# Mutating a nanobody against a thiamine pyrophosphate enzyme domain

The surface covered by this nanobody consisted of a helix face rich in charged side chains, a neighbouring strand, the loop between them and the edge of another helix. It belonged to a thiamine pyrophosphate (TPP) enzyme N-terminal TPP-binding domain-containing protein from an Acidobacteriota bacterium.

Target sequence: MDAHEFWATLKRRGLRFFSGVPDSTFQGAYSVMANDPDIRYVPAVREDVALAIASATYFTGGLGGVIMQNSGVGNLVNPLTSFNLMYKIPAFLIVGWRGYGGPPNDAPEHWIMGAKTPQFFDLLDVPYAILKPDNLGAAVDHLLADIKERSVPGALLVRSGVIS

Starting nanobody: QVQLQESGGGLVQPGGSLRLSCAASGTILSRIAVGWYRQAPGKERELVASITSRSSIKYAESVEGRFTISRDNVKNTLYLQMNSLKPEDTAMYYCRDFRTDSWGQGTQVTVSS

This is the structural model for those sequences.
């Protein structure tokens, strides 16, 4: 799908503030976001810091997002379990899914997290949806419904090449 | 792997009833948003009904009052009760898991005199 349509869809649903750790999985989609005058982006050095920054928008009446790679999901476990899930603080996670499809797909350092990424979210009872080229509206709307109904973070999993 | 298996379609006269079932494996239907779609010949798939993980339900206007979506958490099965069927309801009916964007193979519903 087109990167401009991806961000326009999220903006129409009120997602205009993002933090994150830069990641090549998103390629040109990252530059579209960073150059969008209607999106506030605050980069972070680690995914747990990014989640804290995005979570702060909840206390001002908004919903913040995080853009990151699945290799960083481990860095989220502590704030997810000790803060967001305990105190019902929502955030919208955009997670690049390296290692999808298993070996020999992607580089070997991504094979384990590629296979385990959905299981991390299931273990913590964090809602997620998988983005495909033709499901943008449905995936985002149903994930946002879960996030809002439960008041917890949720994850949109994005395979390489789905957003261009 | 999520697998969805629809059943319960068939030939029925106008005004009749059918109950469609969607048995799921590889997912827990009560934990995700799921729905029924239909596709008539020469048309695009359209949403018929959906239910969220918290049991919020949405219907297409064309079926509201006639169709009822439900799920049985013990059997891990999604249902569509279709009453007062019309020829316009003739379509292939699919269940969809919105988390993984998985589809069943479909079950045919034909409403004709």
């Amino acid at each position: 799908m087109d990167a401009h349509e991806f961000w326009a869809t999220l903006k129409r649903r009120g997602l205009r503030f993002f933090s994150g750790v830069p990641d090549s999985t998103f390629q040109g989609a990252y530059s579209v976001m960073a150059n969008d005058p209607d999106i506030r982006y605050v980069p972070a050095v680690r995914e747990d810091v990014a989640l804290a920054i995005a979570s702060a928008t909840y206390f001002t009446g908004g919903l913040g997002g995080v853009i990151m790679q699945n290799s960083g999901v481990g860095n989220l476990v502590n704030p997810l379990t000790s803060f967001n899930l305990m105190y019902k603080i929502p955030a919208f996670l955009i997670v690049g899914w390296r290692g999808y499809g298993g070996p020999p797909n992607d580089a070997p350092e991504h094979w384990i997290m590629g296979a385990k990424t959905p299981q991390f979210f299931d273990l913590l009872d964090v809602p997620y949806a998988i983005l495909k080229p033709d499901n943008l509206g449905a995936a985002v709307d149903h994930l946002l419904a879960d996030i809002k109904e439960r008041s917890v973070p949720g994850a949109l999993l994005v395979r390489s090449g789905v957003i261009s | 792997q999520v697998q969805l298996q629809e059943s319960g379609g068939g030939l029925v006269q106008p005004g009749g009833s059918l109950r469609l079932s969607c048995a799921a494996s590889g997912t827990i239907l009560s934990r995700i948003a799921v729905g029924w779609y239909r596709q008539a010949p020469g048309k695009e798939r359209e949403l018929v009904a959906s239910i969220t993980s918290r049991s919020s339900i949405k219907y297409a206007e064309s079926v509201e009052g006639r169709f009822t979506i439900s799920r049985d958490n013990v059997k891990n099965t999604l249902y569509l009760q279709m009453n007062s069927l019309k020829p316009e309801d003739t379509a292939m009916y699919y269940c969809r898991d919105f988390r993984t964007d998985s589809w069943g193979q479909g079950t045919q519903v034909t409403v004709s005199s």

Residues were numbered sequentially along each chain, not by an antibody scheme. Of the binder's three variable loops, CDR1 lay beside target His142, and CDR2 met Asp146, Glu149 and Arg150 further along the same helix. CDR3 followed the target's strand and loop from Tyr128 to Asn135, also reaching Asp122, Ala138 and His142.

All structures and binding effects were computed with a model rather than measured. Each trial mutated the incumbent, meaning the best binder so far, and was judged against it.

## 1. Thr100 to Tyr

Mutating Thr100 to Tyr in CDR3 had a positive predicted effect, and the variant became the incumbent. Threonine had rested against target Ile130, with a backbone hydrogen bond to Lys132. Tyrosine kept these contacts and added a hydrogen bond to target Tyr128, probably because its ring carried the hydroxyl further out. Nearby, binder Arg99 gained a hydrogen bond to the backbone of Tyr128, while binder Asp101 lost its backbone bond to Lys132.

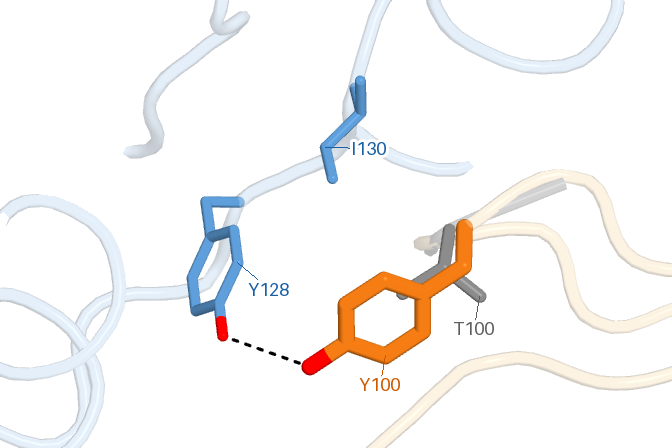
Binder Thr100 (gray) to Tyr (orange), with target Tyr128 and Ile130 in blue. Throughout, dashed lines are the polar contacts of just the one model drawn; some don't hold up in repeat predictions, and the text doesn't count them.

## 2. Ala33 to Pro

For Ala33 to Pro in CDR1, the predicted effect was positive, so proline was kept. Alanine had only grazed target His142, whereas proline settled against it. The extra ring carbons plausibly filled space beside the histidine that a methyl group could not.

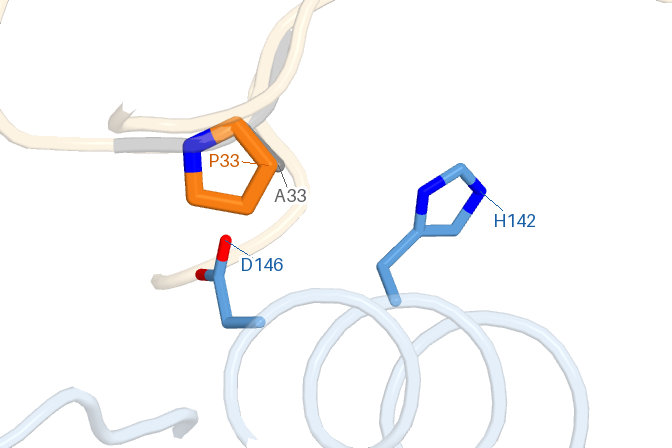
Binder Ala33 to Pro, beside target His142 and Asp146.

## 3. Ser55 to Gly

Ser55 to Gly in CDR2 gave a positive predicted effect and was carried forward. Neither residue touched the target consistently, so the contacts did not explain the gain. Glycine allows backbone angles that other residues disfavor, and it may have eased the turn of the loop.

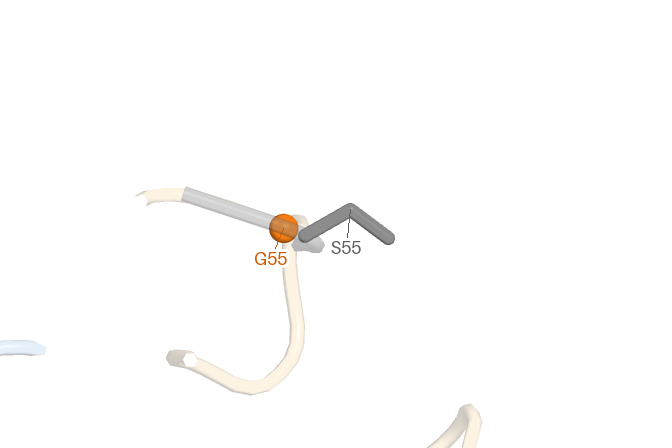
Binder Ser55 to Gly, with no target residue near enough to be drawn.

## 4. Thr52 to Ala

The predicted effect of Thr52 to Ala in CDR2 was strongly negative, and the incumbent stood. Threonine had lain against target Glu149 and hydrogen-bonded to it. With alanine, the model could not place the binder reliably. A hydroxyl is a good donor to a carboxylate, and its removal was a likely cause.

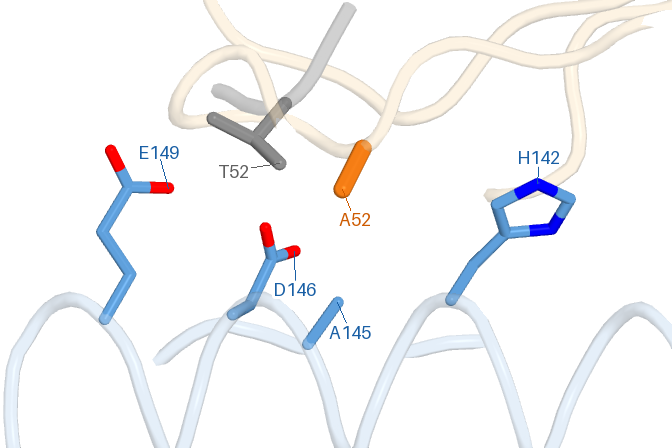
Binder Thr52 to Ala, with target His142, Ala145, Asp146 and Glu149.

## 5. Asp101 to Tyr

Changing Asp101 to Tyr in CDR3 had a large negative predicted effect, so aspartate stayed. In the incumbent it sat against target Lys132 and Asn135, and its backbone hydrogen bond to Lys132 was present again. The variant had no dependable binding position. Although aspartate lay near the like charge of target Asp134, its small size or its attraction to the lysine may have mattered more.

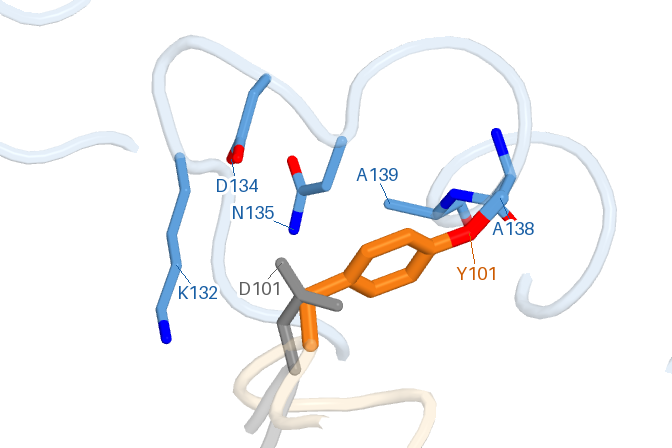
Binder Asp101 to Tyr, near target Lys132, Asp134 and Asn135.

## 6. Arg54 to Gln and Ser56 to Glu

This trial combined Arg54 to Gln with Ser56 to Glu in CDR2. The predicted effect was sharply negative, and neither mutation was kept. Arginine had leaned on target Glu149 and Arg150, despite sharing the latter's charge, and serine had hydrogen-bonded to Glu149.

The variant's placement was uncertain. Removing a positive charge and adding a negative one near Glu149 could have been unfavorable, but the contribution of each mutation was not isolated.

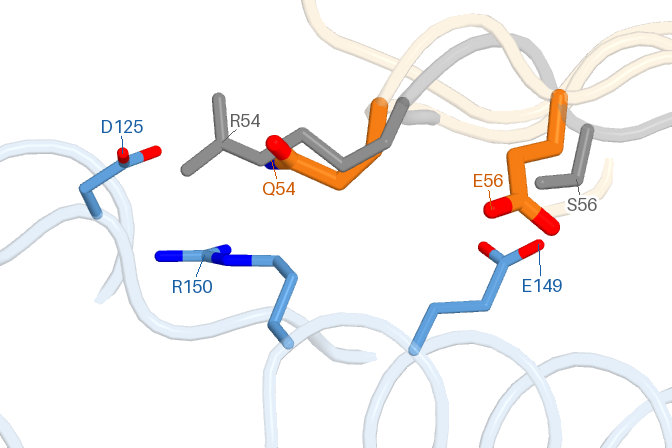
Binder Arg54 to Gln and Ser56 to Glu, with target Asp125, Glu149 and Arg150.

## 7. Phe98 to His

Phe98 to His in CDR3 was strongly negative in its predicted effect and was discarded. Phenylalanine had covered target Ala138 and His142, while the histidine variant yielded no trustworthy complex. This patch of helix seemed to prefer a broad nonpolar ring to a smaller, polar one.

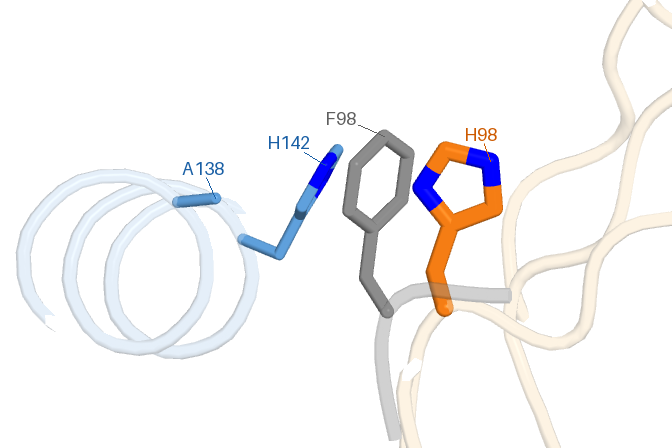
Binder Phe98 to His, facing target Ala138 and His142.

## 8. Arg99 to Ser

With Arg99 to Ser in CDR3, the predicted effect was heavily negative, leaving the incumbent unchanged. Arginine had formed a salt bridge with target Asp122, lain along Tyr128 and hydrogen-bonded to that residue's backbone. Its own backbone had paired with that of target Ile130. No reliable arrangement emerged with serine, which presumably lacked the reach and charge to replace the side-chain contacts.

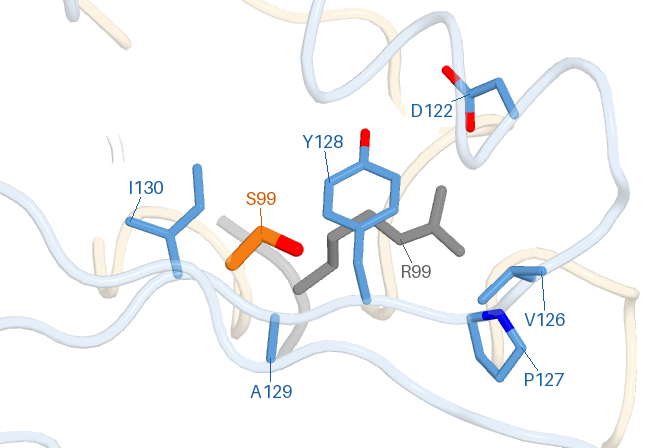
Binder Arg99 to Ser, with target Asp122 and Val126 through Ile130.

## 9. Ser53 to Arg

A large negative predicted effect followed from Ser53 to Arg in CDR2, and serine was retained. It had hydrogen-bonded to target Asp146 through its backbone and its hydroxyl. Arginine can pair with aspartate in principle, yet this variant could not be positioned with confidence. Its length may have disrupted the close approach, and target Arg150 may have repelled it.

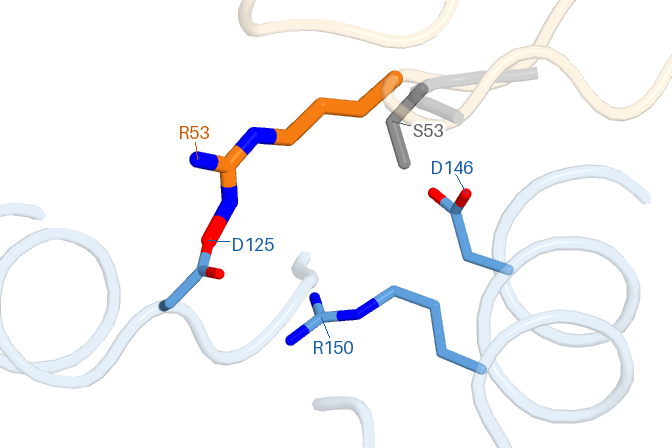
Binder Ser53 to Arg, with target Asp125, Asp146 and Arg150.

## 10. Ser53 to Asn and Arg99 to Met

Together, Ser53 to Asn and Arg99 to Met produced a strongly negative predicted effect, and both were dropped. The complex was too uncertain to assign new contacts. Asparagine may have fitted target Asp146 less well than serine, and methionine, though long, could not reproduce the salt bridge to target Asp122. Either mutation, or both, could have been responsible.

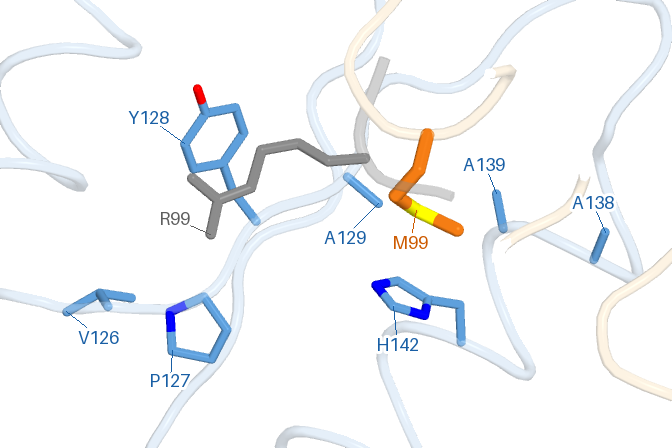
Binder Arg99 to Met, with target Val126 through Ala129, Ala138, Ala139 and His142.

## 11. Tyr100 to Thr

Reverting Tyr100 to Thr had a strongly negative predicted effect, so tyrosine remained. Threonine preserved the contact with target Ile130 and the backbone bond to Lys132. However, the hydrogen bond to target Tyr128 vanished, as did the bond from binder Arg99 to the Tyr128 backbone. This mirrored the first trial and suggested that tyrosine both engaged the target and helped position its neighbour.

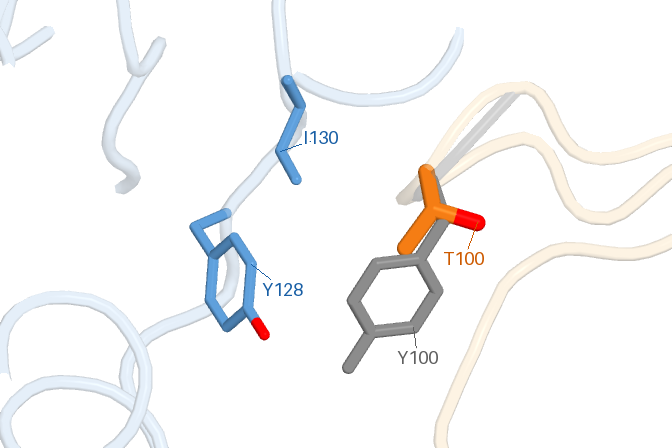
Binder Tyr100 to Thr, beside target Tyr128 and Ile130.

## 12. Asp101 to His

The mutation Asp101 to His was set aside after a large negative predicted effect. Aspartate had fitted against target Lys132 and Asn135, whereas histidine left the binding arrangement unresolved. Like tyrosine, it replaced a small anion with a largely neutral ring, so the trials could not distinguish added bulk from lost charge.

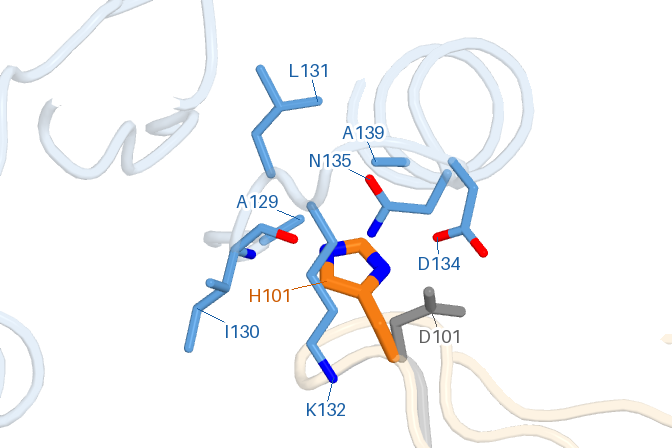
Binder Asp101 to His, overlaid on the earlier design's pose, with target Lys132, Asp134 and Asn135.

## 13. Arg99 to Asp

For Arg99 to Asp, the predicted effect was severely negative, and the incumbent held. The variant had no credible placement. Reversing the charge removed the partner of target Asp122, and the short side chain probably could not extend along Tyr128. Every replacement tried here lacked arginine's positive charge, consistent with an important salt bridge.

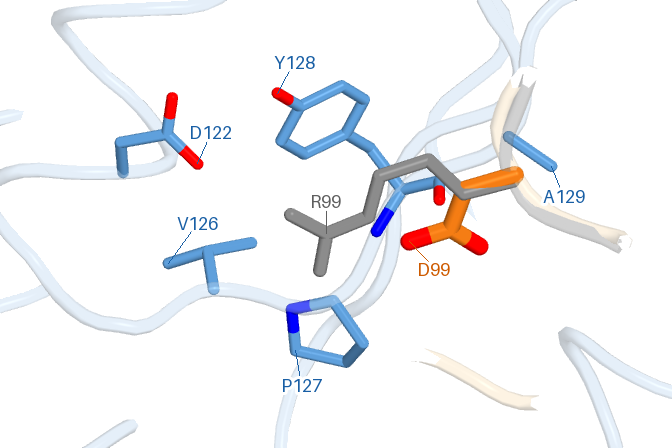
Binder Arg99 to Asp, overlaid on the earlier design's pose, with target Asp122 and Val126 through Ala129.

## 14. Val34 to Thr and Ser50 to Asp

Pairing Val34 to Thr in CDR1 with Ser50 to Asp in CDR2 gave a positive predicted effect, and both entered the incumbent. Serine had scarcely reached target His142, but aspartate pressed against it and formed a hydrogen bond, as suits a carboxylate beside an imidazole. Binder position 34 made no persistent target contact before or after. The new bond offered a plausible explanation, though neither mutation was tested alone.

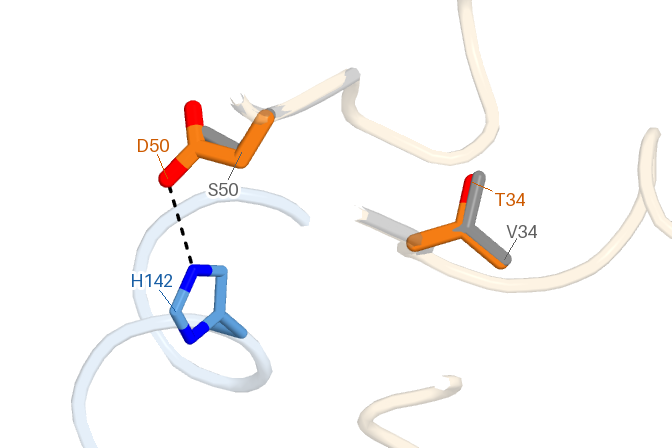
Binder Ser50 to Asp and Val34 to Thr, with target His142.

## 15. Ser53 to Gly

Ser53 to Gly had a negative predicted effect and was not adopted. Glycine maintained the backbone hydrogen bond to target Asp146 but lacked the hydroxyl for the side-chain bond. The setback was milder than with arginine, suggesting that a small residue preserved the fit while the hydroxyl added to it.

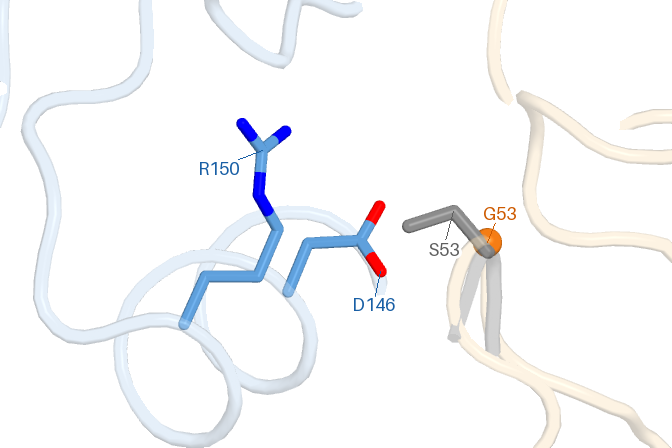
Binder Ser53 to Gly, near target Asp146 and Arg150.

## The final design and what the target wanted

The best design carried Ala33 to Pro, Val34 to Thr, Ser50 to Asp, Ser55 to Gly and Thr100 to Tyr. Relative to the start, the predicted effect was strongly positive, and the interface was modelled with confidence.

Final nanobody: QVQLQESGGGLVQPGGSLRLSCAASGTILSRIPTGWYRQAPGKERELVADITSRGSIKYAESVEGRFTISRDNVKNTLYLQMNSLKPEDTAMYYCRDFRYDSWGQGTQVTVSS

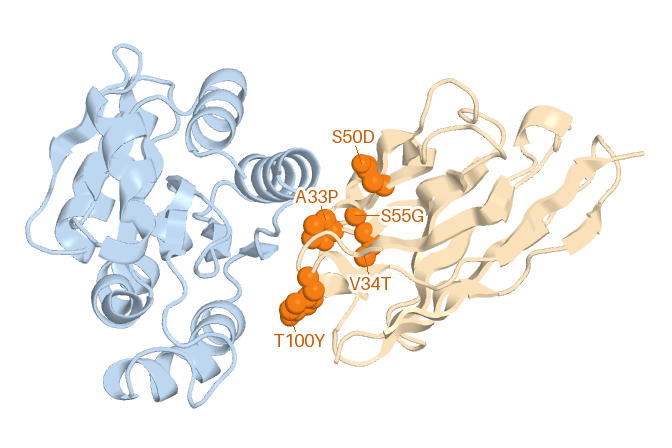
The final complex, with the target pale blue, the binder pale orange and side chains that differ from the start as orange spheres.

Around the target's strand and loop, the predictions favored a long, positive Arg99 in the binder to reach target Asp122, a hydroxyl-bearing aromatic Tyr100 for target Tyr128 and Ile130, and a compact, acidic Asp101 beside target Lys132. Around target His142, they favored nonpolar rings at binder Pro33 and Phe98, plus the acceptor Asp50, tested only alongside Thr34. Target Asp146 and Glu149 were best met by small hydroxyl side chains at binder Thr52, Ser53 and, less certainly, Ser56, with a flexible Gly55 in the same loop.

The predictions argued against stripping the hydroxyl from binder position 52 or 53, placing bulky residues at 53 or 101, making the ring at 98 polar, giving up arginine at 99, or combining Gln54 with Glu56.